Interviewer: The target is a bacterial HEPN domain-containing protein: MLKHAKSWLTNLDRASDDRKEHSVRAVRNVIIASRETAVYMRSMKDTGNQSHETEAHLSILWTELSFALQDIGITKLAKRCQIKGMHWANPNHYDEDFLQKADVGLERMEKLANEILVQINR

The starting minibinder is: ESDAARFARAFGRFARRLLERVRGNRRRAAQFREYFRQLAANSGDDPELRRQARRFARRFEALL

Modelled complex:
């Protein structure tokens, strides 16, 4: 679980306070994006109404997060964000088995982000 | 109007805002060029998504 962040956490201990702040902000934004996505999914389930505008927004949101995380070296979480962004743009391309193996569920994304935040603040 | 056309139009609006945000940031422009290239390659049976993705890949290329 924390294995994919271990190298990054070691490097962060040596980072300046500014780099730490940027890293915390990027990881916290994964939690926010996950919650925004969950709200949309609940709304769609409850109303039956699909919003292509919201889905396009979510695709770009997750993709921007992927690049921000890549820039600061959290590459495995960045790849998960990339997959979520591509999935919202073209859901028929990715089957359910691939998504499960990529481990990109919203609860999982929040858990990983929270664990990283806990380690940063130790 | 088809679901694909609605998505492509909404996608175009967000991509235009994105171009404005990354103006002057060559690293980010290169990253979004690659994102749209990958999106086009992974568009499956959606030719409008593929066309829009290729268009925006060229627009981000122009920012480099």

All structures and binding changes here are computed predictions, not measurements.

The first round makes two binder substitutions, D to F at position 3 and Q to N at position 31. What happens?

Designer: D3 hydrogen-bonds to target H52, and Q31 rests against target F67. Predicted binding is sharply reduced. The variant has no reliable pose, and the two effects can't be separated.

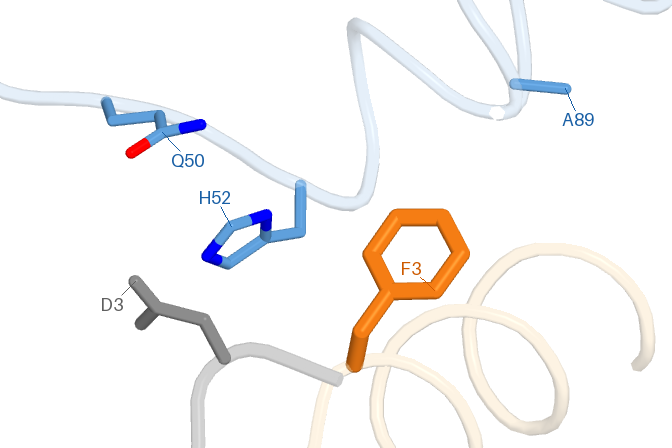
D to F at position 3, overlaid on the parent's pose, with the old side chain gray, the new one orange and target Q50, H52 and A89 blue. Dashes in these pictures mark polar contacts in a single prediction; the text follows the consensus of the predictions, so the two can differ.

Interviewer: What about F to M at position 32?

Designer: F32 lies against target T63, E64 and F67. Predicted affinity is lower. Methionine's placement is uncertain, but a flexible chain may replace a flat ring poorly.

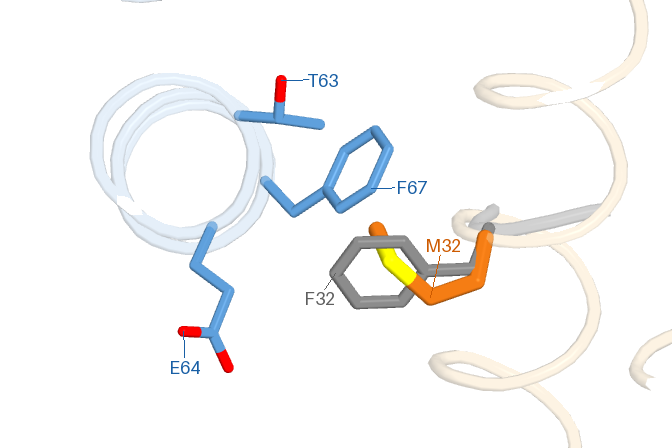
F to M at position 32, overlaid on the parent's pose near target T63, E64 and F67.

Interviewer: R to A at position 27, with Y to K at position 35?

Designer: R27 forms a salt bridge with target D71, while Y35 hydrogen-bonds to target S59 and touches T63 and M86. The pair is predicted to destabilize the complex greatly. No dependable pose emerges, though alanine cannot keep that bridge, and lysine may bury a charge.

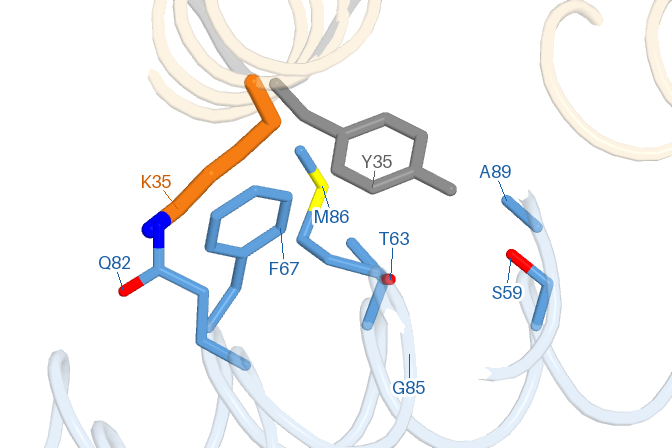
Y to K at position 35, overlaid on the parent's pose near target S59, T63 and M86.

Interviewer: L to F at position 18, with F to M at position 32?

Designer: L18 touches target I60 and E64, adjoining the patch under binder F32. Predicted affinity is much lower, and the pose is unresolved. This exceeds the loss with methionine alone, so the ring at 18 may fit badly.

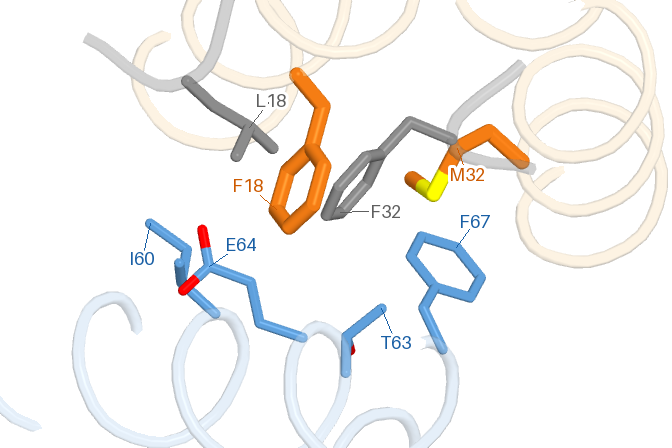
L to F at position 18 and F to M at position 32, near target I60, E64 and F67.

Interviewer: R to E at position 6, F to Y at position 11 and Q to S at position 31?

Designer: R6 touches target H52, F11 covers target A56 and I60, and Q31 meets target F67. Together these are predicted to impair binding severely. The new contacts are uncertain, though a hydroxyl might suit the nonpolar patch under position 11 poorly.

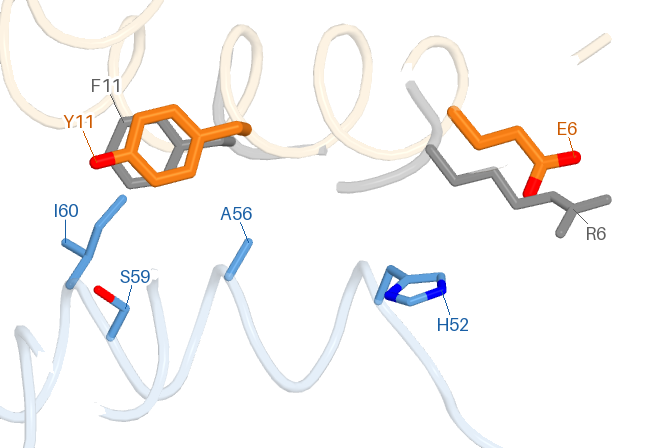
F to Y at position 11 and R to E at position 6, overlaid on the parent's pose near target H52, A56 and I60.

Interviewer: R to H at position 28, with F to M at position 32?

Designer: Both original residues contact target F67, and R28 also pairs with target D71. Predicted binding is greatly reduced, more than with methionine alone. I can't place the variant confidently, but shorter, mostly neutral histidine probably gives up the salt bridge.

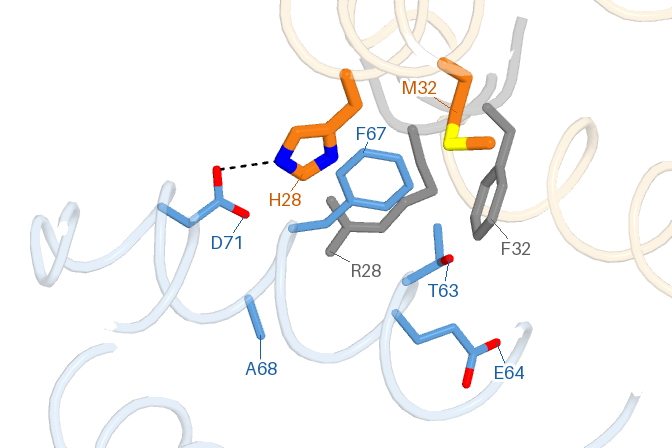
F to M at position 32 and R to H at position 28, near target F67 and D71.

Interviewer: D to N at position 3, with F to A at position 11?

Designer: D3 bonds to target H52, and F11 covers target A56 and I60. This round is predicted to destabilize the complex. The geometry is unclear, but alanine could leave that hydrophobic patch uncovered.

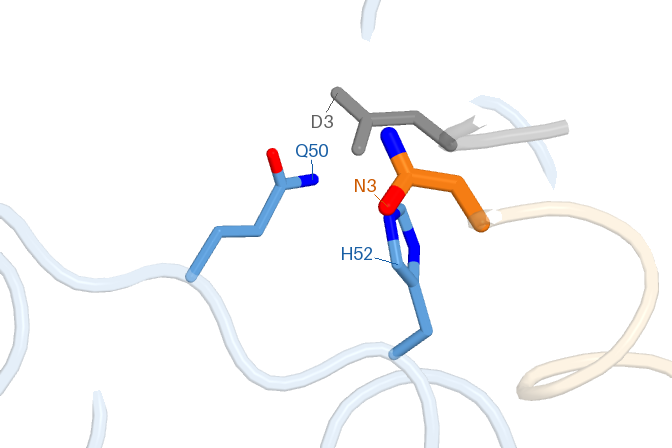
D to N at position 3, near target Q50 and H52.

Interviewer: R to A at position 28, F to L at position 32 and L to V at position 49?

Designer: R28 bridges to target D71 and shares target F67 with binder F32, while L49 touches target N90. Predicted affinity is far lower, with no trustworthy pose. Losing both a charge and a ring is a plausible cause.

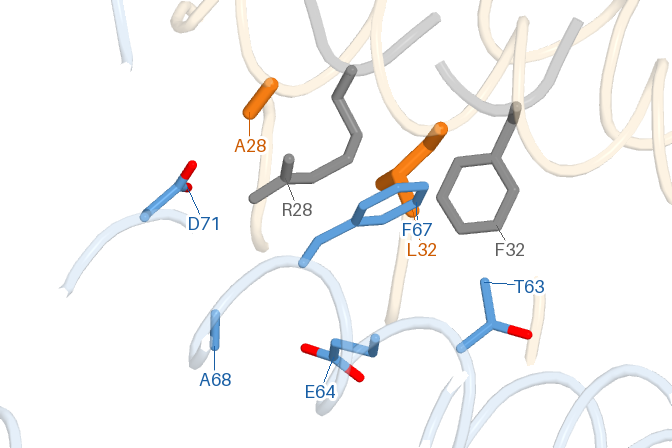
F to L at position 32 and R to A at position 28, near target F67 and D71.

Interviewer: Q to T at position 31, by itself?

Designer: Q31 lies along target F67. This single substitution is predicted to impair binding severely. Its contacts are unresolved, but short, branched threonine may lack the reach, and it suits helices less well.

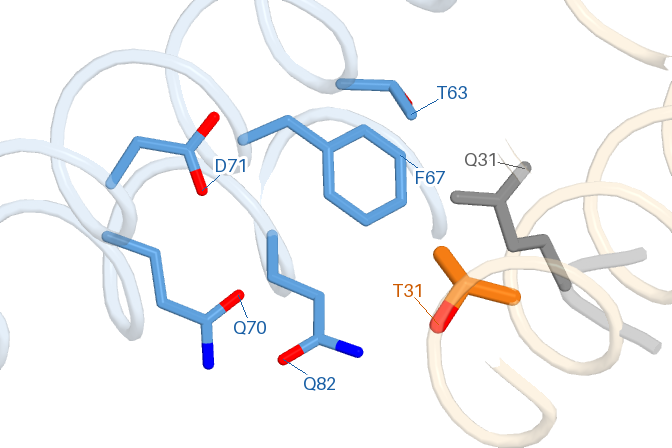
Q to T at position 31, near target F67, Q70 and D71.

Interviewer: Y to F at position 35?

Designer: In the parent, still the starting design, Y35 hydrogen-bonds to target S59 and touches T63 and M86. Predicted binding is improved, making this the new parent. F35 keeps target T63 and M86 and adds G85, while binder Q38 now meets target M86. Given the earlier lysine result too, the site seems to prefer a nonpolar ring, even at the cost of a hydrogen bond.

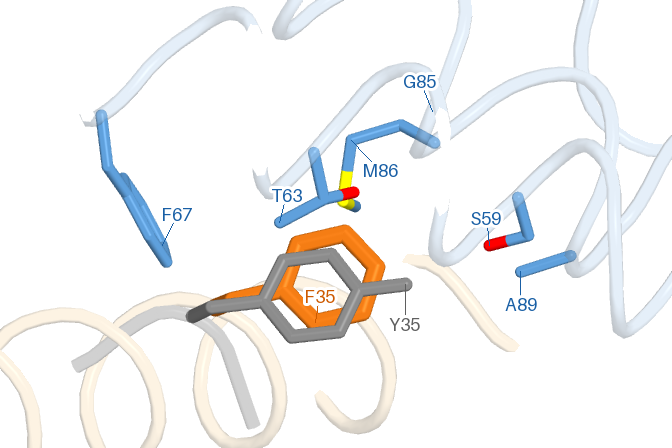
Y to F at position 35, near target S59, T63, G85 and M86.

Interviewer: Q to F at position 31, with F to V at position 32?

Designer: Both parent residues touch target F67, and F32 also meets target E64. Predicted affinity is much lower. The pose is uncertain, but a ring at 31 apparently cannot stand in for the one at 32.

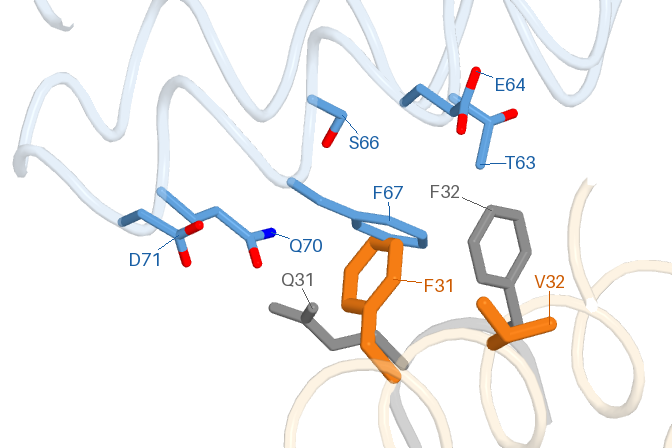
Q to F at position 31 and F to V at position 32, overlaid on the parent's pose near target E64 and F67.

Interviewer: F to M at position 7, with L to R at position 18?

Designer: In this parent, F7 touches target A89, and L18 only grazes target E64. The pair is predicted to stabilize the complex, and both carry forward. M7 contacts target H52, E55, A56 and A89. R18 lies across target I60 and takes over the salt bridge to target E64 from binder R21. Binder Q31 and D45 gain hydrogen bonds to target D71 and N90, respectively. Arginine's long stem and charged tip plausibly suit its site, though neither substitution is isolated.

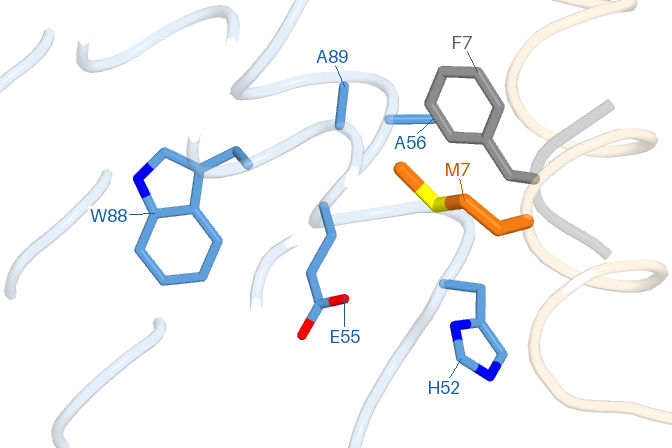
F to M at position 7, near target H52, E55, A56 and A89.

Interviewer: A to S at position 10, with R to K at position 28?

Designer: A10 skims target H52, E53 and A56, while R28 engages target F67 and D71. Predicted binding is sharply reduced. S10 remains marginal, K28 hardly reaches either partner, and binder D45 loses its bond to target N90. Positive charge alone may be insufficient at 28.

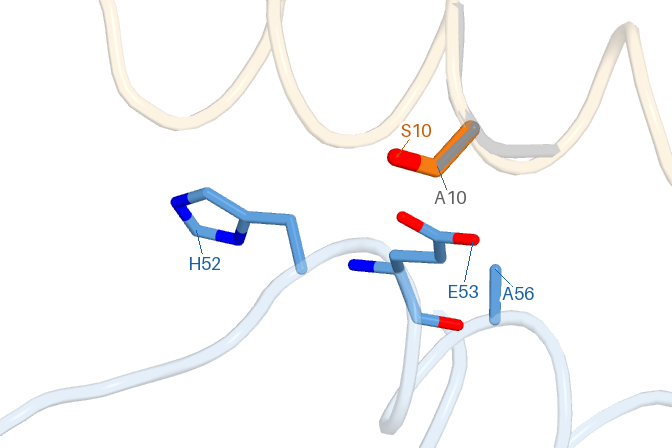
A to S at position 10, near target H52, E53 and A56.

Interviewer: M to F at position 7, N to M at position 42 and R to Q at position 50?

Designer: M7 contacts target H52, E55, A56 and A89. N42 touches target M86 and has a backbone hydrogen bond with target H93, while R50 has no steady target partner. Predicted affinity is higher, so this becomes the parent. F7 keeps the same neighbours, Q50 stays uninvolved, and M42 lies against target M86, H93 and Y94. Binder A10 and S43 gain contacts with target E53 and N90, while binder F11 and F35 lose target A89 and G85. Broader packing at 42 may help, but the credit can't be divided.

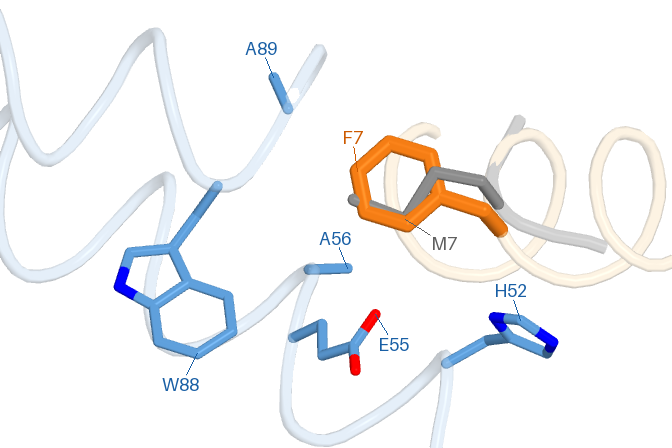
M to F at position 7, near target H52, E55, A56 and A89.

Interviewer: F to H at position 14, with D to N at position 46?

Designer: F14 sits against target E53, A56 and H57, and D46, in a loop, makes no lasting target contact. The pair is predicted to improve binding and is kept. H14 hydrogen-bonds to target E53 while still touching A56 and H57, so a polar ring may fit better. Binder F11 gains target S59, although the contacts just gained by binder A10 and S43 lapse, as does that of M42 with target Y94. A contribution from N46 remains possible.

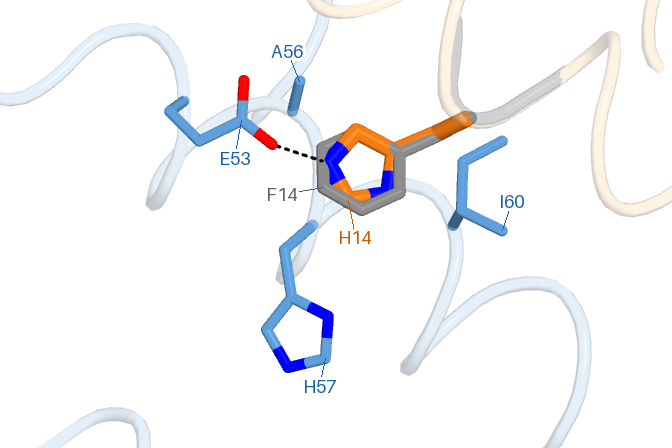
F to H at position 14, near target E53, A56 and H57.

Interviewer: D to L at position 3, with A to K at position 10?

Designer: D3 hydrogen-bonds to target H52, and A10 just brushes target H52, E53 and A56. These substitutions are predicted to destabilize the complex greatly. L3 touches target H52 without the hydrogen bond, and K10 meets target H52 and E53. Binder M42 loses target N90 and H93, and R27 packs less against target D71. The missing bond or lysine's bulk may shift the binder.

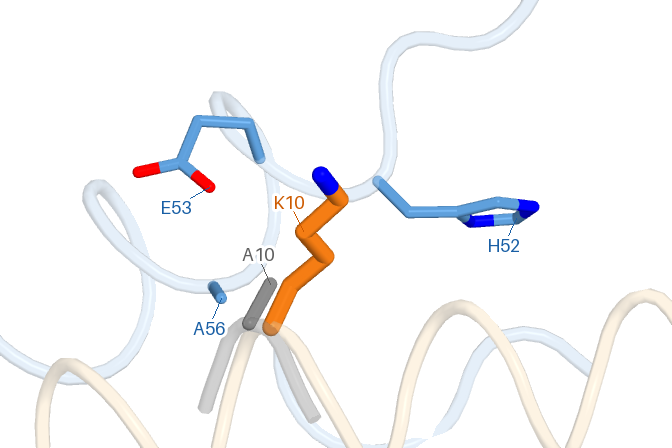
A to K at position 10, near target H52, E53 and A56.

Interviewer: Which design is best overall?

Designer: The one carrying H14, R18, F35, M42, N46 and Q50, with F7 restored. Its predicted affinity is far higher than the starting design's, and its modelled interface is confident. Its sequence is: ESDAARFARAFGRHARRRLERVRGNRRRAAQFREFFRQLAAMSGDNPELQRQARRFARRFEALL

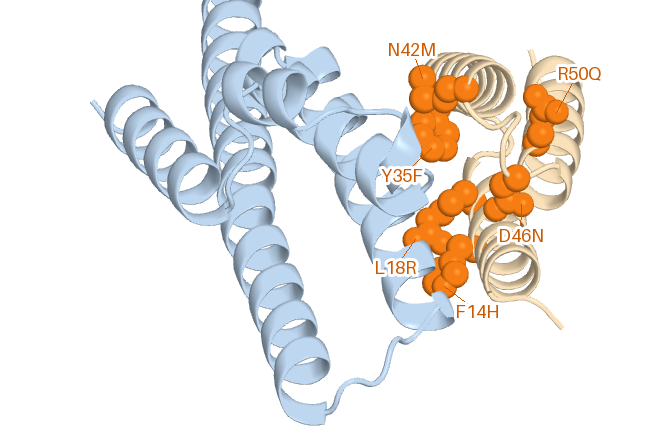
The whole final complex, with the target pale blue, the binder pale orange and side chains that differ from the start as orange spheres.

Interviewer: What does this target want from a binder?

Designer: The predictions favor a hydrophobic centre on the binder's first two helices: F7 and F11 around target A56, F32 against target F67, and F35 and L39 on target M86. Around it, they favor arginines facing acids, with position 13 at target E53, 18 and 21 at target E64, and 27 and 28 at target D71. Hydrogen bonds join D3 to target H52, H14 to target E53, and Q31 to target Q70 and D71, while M42 rests on target H93.

Single substitutions give the clearest guidance: prefer phenylalanine to methionine at 32 and to tyrosine at 35, and glutamine to threonine at 31. More tentatively, the combined rounds argue against shortening R28, shrinking F11, placing a charge at 35 or making position 3 hydrophobic.